The starting design is an antibody Fv directed at a DUF3303 domain-containing protein from an unclassified Streptomyces.

Target sequence: MRTLMTVQIDSAAGSRAVESGAMQQTLEHLVQQIEPEAAFFSPVDGLRTAFFLFDLKDPSDLPRLVEPAFRDFNARVHLTPAMNLDDLRAGMQKLGKA

Starting Fv: VH: QVQLVQSGAEVKKPGASVKVSCKASGYIAFLRKIHWVRQAPGQGLEYMGWIIGSSGKTNYAQKFQGRVTMTRDTSISTVYMEVRRLRSDDTAVYYCATILRTVSVWGQGTLVTVSS VL: DIVMTQSPSSLSASVGDRVTITCRASQNIDDYLHWYQHEPGKAPKLLIYAADNLAGGVTSRFSGSGSGTDFTLTISTLQPEDFATYYCLQRKSDIFTFGGGTKVDIK

Computed backbone of the complex, before any changes:
């Protein structure tokens, strides 16, 4: 299932990670585990925030996928189903047939 | 949008080395494994190994261990694949690729010809 | 390395035919199998990801099935643009491996 993960990095943990060089190592690990098709970075609510668009195969994968963000970034993690334009079109067609 | 752009074709003699470059557009490709795959004339696709551009970590398929070295230059977002002690059966098109769960992106290929 | 045995190595078919290609893994790879279409002079194109999921922009004439060790690619109604070589790829291990390929030729 196409899923958007938002990782809001704690300000203090993020600053320590930038200073120590651990930011790249943790981001590399997350990218390797999540295999996102796209990633974006922007400040949200004053916090360094990563966005990963990926395919969540099974809910039981979530501890493995999110734990590095909790452990290394003390992060707030949000997950939501996501649609590309093809998904949206298909959903609207189903709605029209209901 | 990730793109992989490879260096141009090369002609080498047996016993020489060749180093193929693969420049990644977009830093996310440098956080991913960049895979190397080759195809000799009339043959199938053959997996060679991978490098992670950001850390320089590598792993090689057993057939290529000892002859292949992958490196990177982080300042220009480029990874390299080098084959040493070239033989005529190393003549192939060499590809770099990101190969993920739902998508793959491939370089355009680099022809390496090994001839006397 | 995990060995991928792909069959047949080649086949001849007519436009409109149903084509079936198989891959067998030397050990369990769960659903970590991709199918690629490859034409000479072009980069490989991803058709099916994770055994049975259609990749973005790929026609629904292609479908995949299987898990564990036995996998199948099916082309339901062969079209002129489908004459190419097809490869399976396992992604279970840290070192990937391709099947030997299946060349689909016009009859």

Residues are numbered sequentially along each chain. All structures here are computed, and every outcome is a prediction from a model of the interface, not a measurement.

VH makes most of the contacts. Its CDR-H1 and CDR-H2 lie against a target helix carrying Gln24, Glu28, Val31 and Gln32, and CDR-H1 continues onto the neighboring loop and strand, from Pro36 to Ala39. In CDR-H3, VH Arg101 forms a salt bridge with target Asp55. VL adds salt bridges from Asp31 to target Lys57 and from Arg91 to target Glu35.

## Step 1: VH 27, 54 and 103

VH tyrosine 27 changes to asparagine, serine 54 to asparagine and valine 103 to isoleucine. Tyr27 hydrogen-bonds to target Gln24, Ser54 bonds to both Gln24 and Glu28, and Val103 has no steady contact.

The variant scores above the start and becomes the current lead. Asn27 rests on target Ala38 and bonds to the backbone of Ala39, Asn54 keeps only the Glu28 bond, and VH Ile28 gains target Val31. A short amide may suit the strand's exposed backbone, but no mutation can be credited separately.

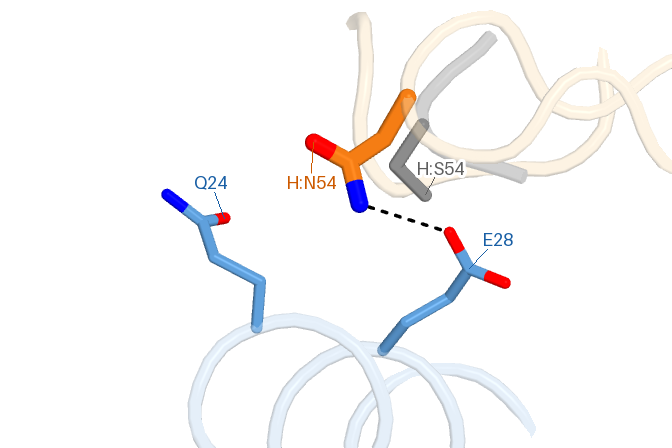
VH serine 54 to asparagine near target Gln24 and Glu28, with the old side chain gray, the new one orange and target residues blue. Dashes in these pictures mark polar contacts in a single prediction; the text counts only contacts that most of the models share.

## Step 2: VH 31, 54 and 57

VH leucine 31 becomes phenylalanine, asparagine 54 returns to serine and lysine 57 becomes threonine. Leu31 lies against target Glu28 and Val31. In the current lead, Asn54 hydrogen-bonds to Glu28 and VH Lys57 forms a salt bridge with it.

Predicted affinity is lower, so the lead stays. Phe31 trades Val31 for Gln24, Ser54 still bonds to Glu28, and Thr57 has no lasting contact. Losing the positive charge beside Glu28 is one plausible cost.

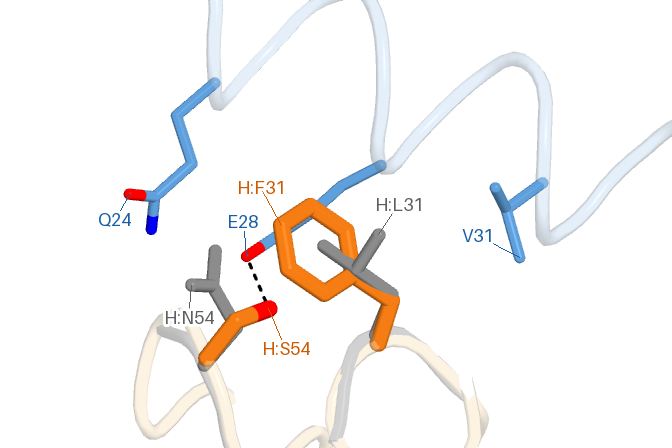
VH leucine 31 to phenylalanine and asparagine 54 to serine, with target Gln24, Glu28 and Val31.

## Step 3: VH 27 and 53

VH asparagine 27, which sits on target Ala38 and Ala39, reverts to tyrosine. VH glycine 53, which has no regular target contact, becomes glutamine.

The score is essentially unchanged, and neither mutation is kept. Tyr27 now leans on target Phe41, while Gln53 finds no partner. Aromatic packing may make up for the lost backbone bond.

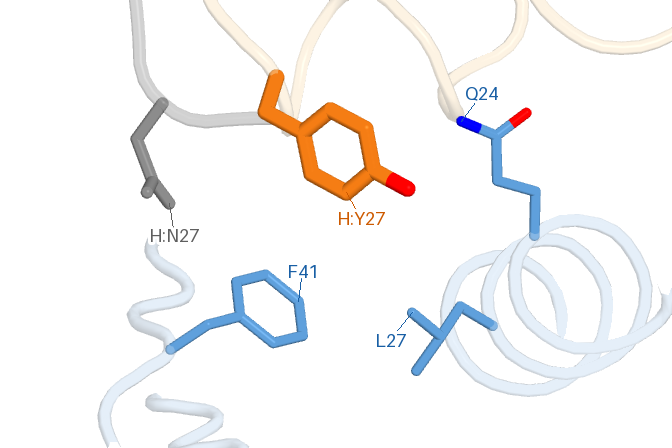
VH asparagine 27 to tyrosine with target Gln24, Leu27 and Phe41, the old binder laid onto the new pose.

## Step 4: VH 31 and 101

VH leucine 31, on the target helix, becomes tyrosine, and VH arginine 101 becomes glutamine. Arg101 pairs with target Asp55, touches target Lys57 and bonds through its backbone to Glu35.

The pair is computed to be strongly unfavorable and is dropped. Tyr31 hydrogen-bonds to Gln24 but leaves Val31, and Gln101 reduces the Asp55 salt bridge to a hydrogen bond. The loss of either the nonpolar contact or the charge pair could be responsible.

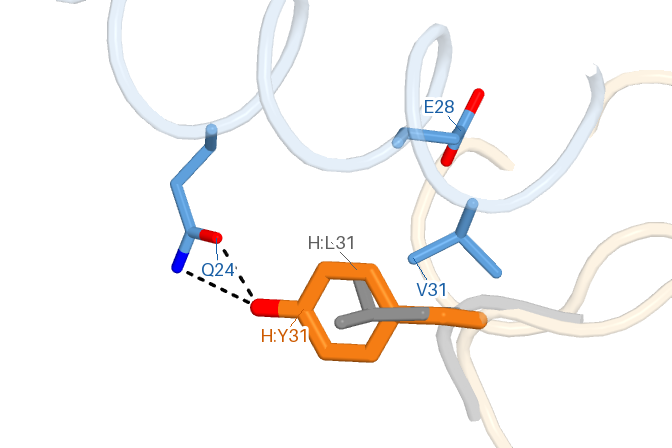
VH leucine 31 to tyrosine, with target Gln24, Glu28 and Val31.

## Step 5: VH 28, 31 and 101

Here VH isoleucine 28 becomes phenylalanine, leucine 31 tyrosine and arginine 101 serine. Ile28 covers target Val31 and Ala39, Leu31 also meets Val31, and Arg101 holds Asp55.

This variant scores far below the current lead and is discarded. The model cannot place it reliably, so its contacts are unknown. The larger rings may crowd the area around Val31, and serine cannot supply a charge for Asp55.

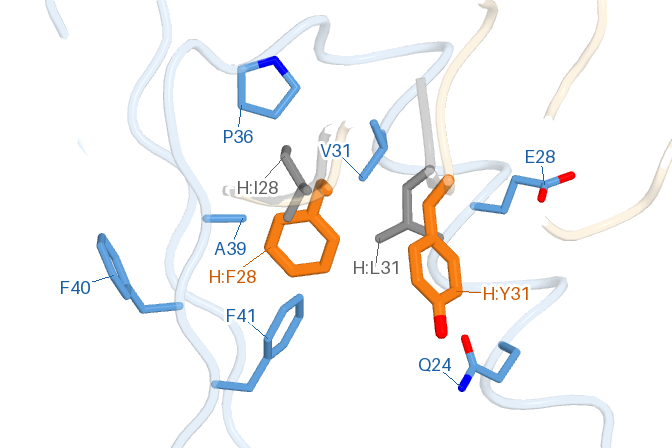
VH leucine 31 to tyrosine and isoleucine 28 to phenylalanine, laid onto the earlier pose near target Val31, Ala39 and Phe41.

## Step 6: VH 28 and 57

VH isoleucine 28 changes to proline and lysine 57 to threonine. The former touches target Val31 and Ala39, and the latter pairs with Glu28.

Together they are predicted to destabilize the complex greatly, and the lead stands. Pro28 reaches Ala39 but not Val31, Thr57 falls out of contact, and VH Ser55 loses its backbone bond to Glu28. Thinner nonpolar packing and a looser hold on Glu28 probably both matter.

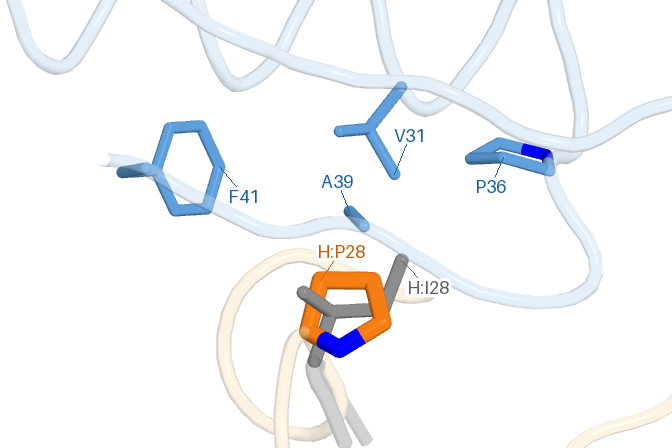
VH isoleucine 28 to proline, with target Val31, Pro36, Ala39 and Phe41.

## Step 7: VL 31 and 49

VL aspartate 31, the salt-bridge partner of target Lys57, becomes proline. VL tyrosine 49, a framework residue that just grazes target Asp55, becomes phenylalanine.

The result is inferior by the score and is not kept. Pro31 makes no steady contact, and Phe49 remains marginal. VH Ile28 gains target Phe41, but VH Lys57 lets go of Glu28. The lost charge pairs likely outweigh the added packing.

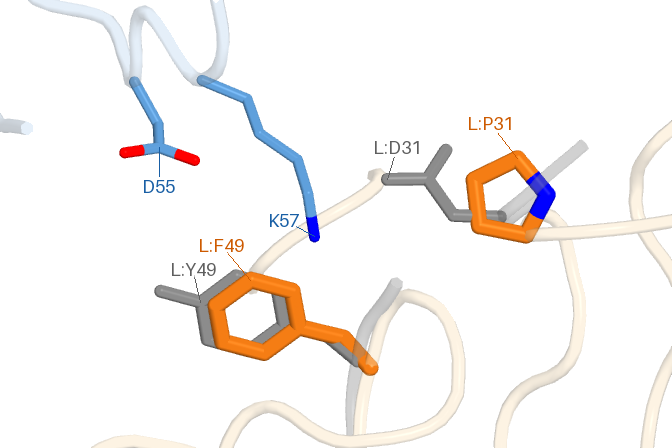
VL aspartate 31 to proline and tyrosine 49 to phenylalanine, with target Asp55 and Lys57.

## Step 8: VL 49

The only mutation is VL tyrosine 49 to arginine, at the fringe of target Asp55.

Predicted affinity is about the same, so tyrosine stays. Arg49 forms a salt bridge with Asp55, while the one between VH Lys57 and target Glu28 disappears. The changes may cancel, or Asp55 may gain little from another partner when it already has VH Arg101.

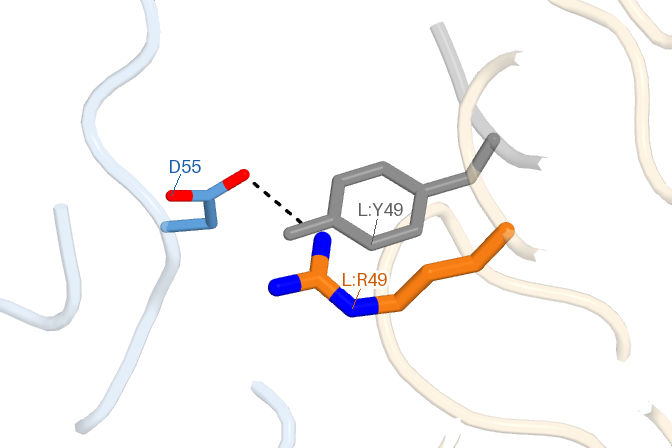
VL tyrosine 49 to arginine, beside target Asp55.

## Step 9: VH 30 and 58

VH phenylalanine 30 becomes histidine, and threonine 58 becomes isoleucine. Neither original residue touches the target consistently.

Predicted affinity is higher, and this variant takes over as the current lead. His30 hydrogen-bonds to target Gln24, and VH Ile28 extends to Phe41. Ile58 stays out of contact. A polar ring that can engage the glutamine is the likelier explanation, although an indirect effect of Ile58 remains possible.

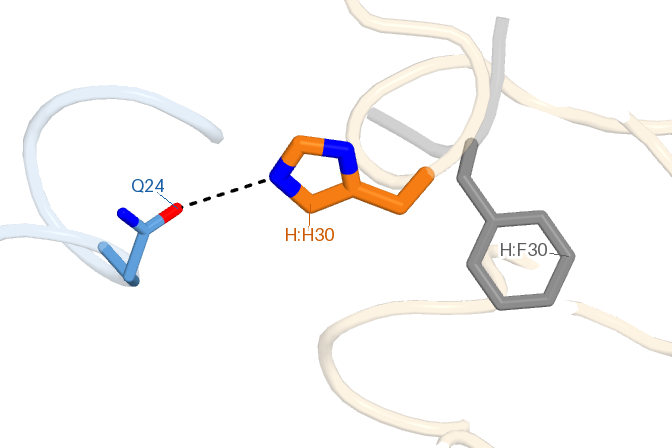
VH phenylalanine 30 to histidine, beside target Gln24.

## Step 10: VH 52 and 101

VH isoleucine 52, which lies across target Glu28 and Gln32, becomes lysine. VH arginine 101, paired with Asp55, becomes tyrosine.

The variant is far inferior by the score and is set aside. No dependable pose emerges. Tyrosine removes the charge facing Asp55, and lysine may fit poorly where a branched nonpolar side chain rests on the helix, even with a glutamate nearby.

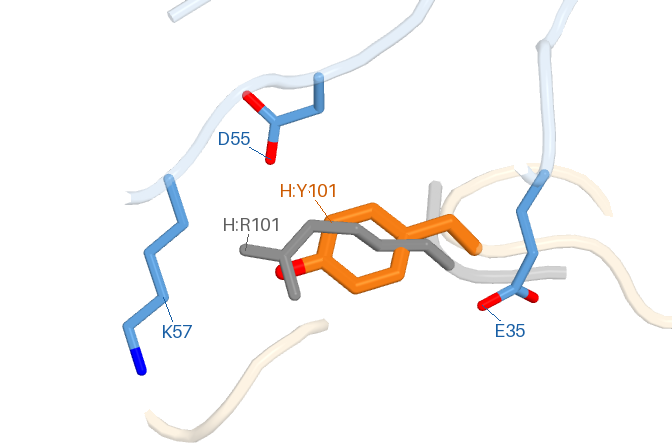
VH arginine 101 to tyrosine, laid onto the earlier pose with target Glu35, Asp55 and Lys57.

## Step 11: VH 31

VH leucine 31 changes to phenylalanine on its own. In the current lead, it touches target Leu27, Glu28 and Val31, and its backbone bonds to Gln32.

The mutation is computed to be roughly neutral, and leucine is retained. Phe31 preserves those contacts and adds Gln24, but VH His30 loses its bond to that glutamine, perhaps offsetting the gain. This suggests that the drop in step 2 owes more to the mutations at VH 54 and 57.

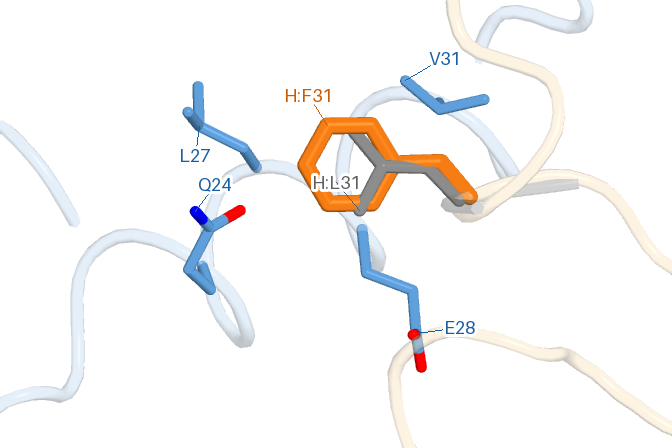
VH leucine 31 to phenylalanine, with target Gln24, Leu27, Glu28 and Val31.

## Step 12: VH 32, 52 and 99

VH arginine 32 becomes tryptophan, isoleucine 52 aspartate and isoleucine 99 glutamate. Arg32 hydrogen-bonds to the backbone of target Pro36 and Glu37, Ile52 rests on Glu28 and Gln32, and Ile99 brushes Glu35.

Predicted affinity falls sharply, and the lead is unchanged. The modeled pose is too uncertain to read. The mutations remove a positive charge and add negative ones near an acidic surface, so repulsion is a reasonable suspect.

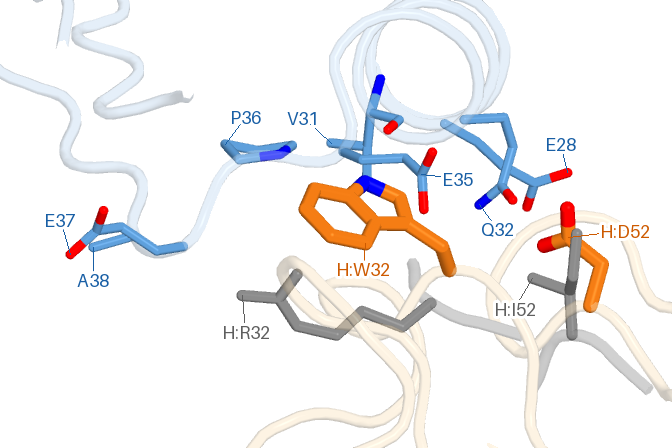
VH arginine 32 to tryptophan and isoleucine 52 to aspartate, laid onto the earlier pose near target Glu28, Gln32, Pro36 and Glu37.

## Step 13: VH 27, VH 31 and VL 31

VH asparagine 27 becomes glycine, VH leucine 31 phenylalanine and VL aspartate 31 asparagine. The original residues contact, respectively, target Ala38 and Ala39, the helix, and target Lys57.

The combination scores below the current lead and is dropped. Gly27 leaves the strand, and VL Asn31 offers target Lys57 only a hydrogen bond. Phe31 behaves as in step 11, again with loss of the VH His30 bond. Because it is neutral alone, the other mutations probably carry the cost.

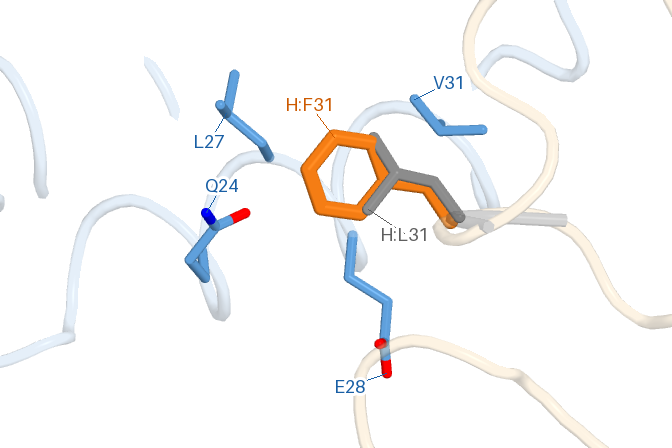
VH leucine 31 to phenylalanine, shown against target Gln24, Leu27, Glu28 and Val31.

## Step 14: VH 54, 57 and 102

VH asparagine 54 changes to serine, lysine 57 to asparagine and threonine 102 to serine. The first two engage target Glu28, and Thr102 sits against Asp55.

The set is computed to be unfavorable and is not carried forward. Ser54 and Asn57 both hydrogen-bond to Glu28, but the salt bridge is gone, and Ser102 hardly reaches Asp55. VH His30, Ile52 and Ser55 also lose helix contacts. Neutral donors may not fully replace the lysine, though the losses are too widespread to be sure.

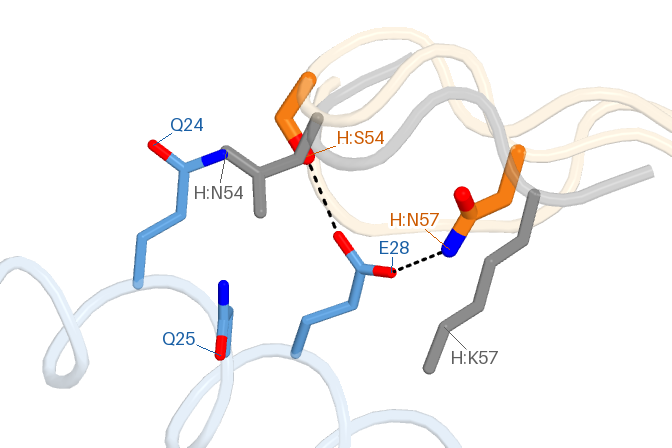
VH asparagine 54 to serine and lysine 57 to asparagine, with target Gln24, Gln25 and Glu28.

## Step 15: VH 55 and 101

VH serine 55 becomes glycine, and arginine 101 becomes asparagine. Ser55 bonds to target Glu28 through both backbone and side chain, while Arg101 pairs with Asp55.

A large destabilization of the complex is predicted, so the lead remains. Gly55 loses Glu28, and Asn101 meets Asp55 without a charge. The Fv shifts, gaining contacts at target Pro36 and Glu37 while losing others at Gln24, Gln32 and Phe41. Weakening both acidic anchors at once may be what lets it slide.

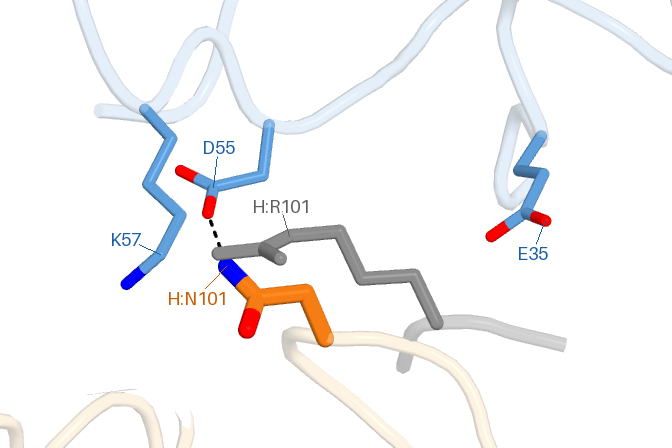
VH arginine 101 to asparagine, with target Glu35, Asp55 and Lys57.

## Step 16: VH 33 and 54

VH lysine 33, which lies against target Gln32, becomes asparagine. VH asparagine 54, bonded to Glu28, becomes threonine.

This pair scores far below the current lead and is discarded. Asn33 hydrogen-bonds to Gln32 and Thr54 to Glu28, while VH Ile28 loses Phe41 and VH His30 loses Gln24. These changes do not clearly explain so large a drop, though removing a positive charge near an acidic surface may contribute.

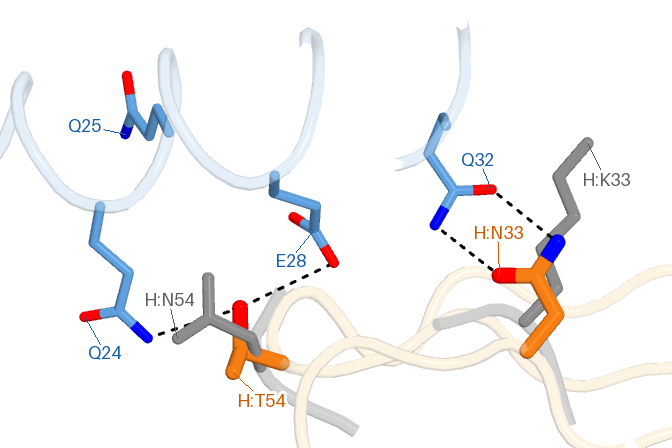
VH asparagine 54 to threonine and lysine 33 to asparagine, with target Gln24, Gln25, Glu28 and Gln32.

## Step 17: VH 100

VH leucine 100 changes to glycine. The leucine only skims target Glu35 and Pro36.

The mutation is predicted to stabilize the complex, and the variant becomes the current lead. Gly100 has little contact of its own, but its neighbor Arg101 now packs against Glu35 while keeping the Asp55 salt bridge. Less bulk, or more backbone freedom, may let CDR-H3 settle closer.

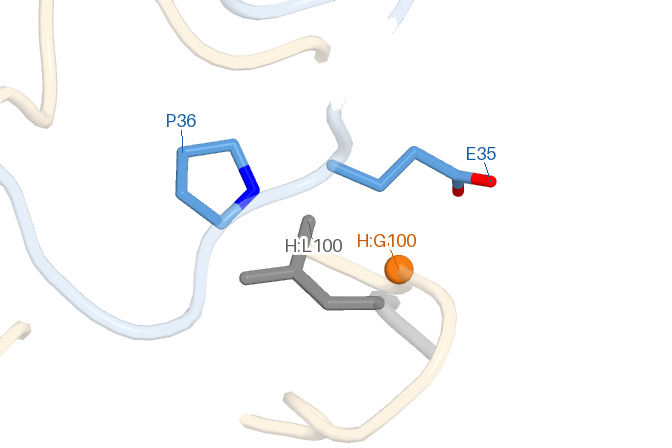
VH leucine 100 to glycine, with target Glu35 and Pro36.

## The resulting design

The best design is the lead from step 17: VH: QVQLVQSGAEVKKPGASVKVSCKASGNIAHLRKIHWVRQAPGQGLEYMGWIIGNSGKINYAQKFQGRVTMTRDTSISTVYMEVRRLRSDDTAVYYCATIGRTISVWGQGTLVTVSS VL: DIVMTQSPSSLSASVGDRVTITCRASQNIDDYLHWYQHEPGKAPKLLIYAADNLAGGVTSRFSGSGSGTDFTLTISTLQPEDFATYYCLQRKSDIFTFGGGTKVDIK

It carries VH Asn27, His30, Asn54, Ile58, Gly100 and Ile103, the last of which now touches target Glu37. VL is unchanged. The interface is modeled with confidence, and predicted affinity is far higher than at the start.

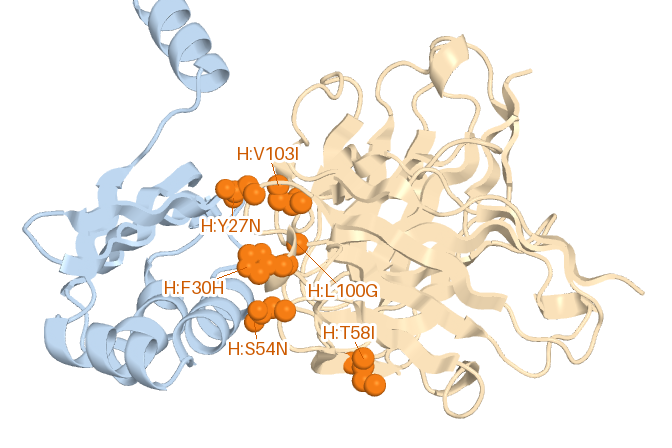
The final complex, with the target pale blue, the binder pale orange and side chains that differ from the start as orange spheres.

## What this target wants

The predictions favor meeting the target's charges with opposite ones. Target Asp55 pairs with VH Arg101, and every variant lacking that arginine scores far lower, though each has other mutations too. Target Glu28 suits the hydrogen-bond donors VH Asn54 and Ser55 together with the charge of VH Lys57. VL Asp31 and Arg91 complement target Lys57 and Glu35.

Nonpolar side chains suit the rest of the helix and its border with the strand. VH Ile28 covers target Val31, Ala39 and Phe41, leucine or phenylalanine at VH 31 covers Leu27 and Val31, and VH Ile52 rests on Glu28 and Gln32. Around them, the favored design has VH His30 bonding to Gln24, VH Lys33 against Gln32, and VH Asn27 and Arg32 bonding to the target backbone. Glycine is preferred over leucine at VH 100.

The predictions argue against replacing salt bridges with neutral hydrogen bonds, bringing acidic side chains to this acidic face, or giving up the packing on Val31. An added contact is also no sure gain when another is lost along with it.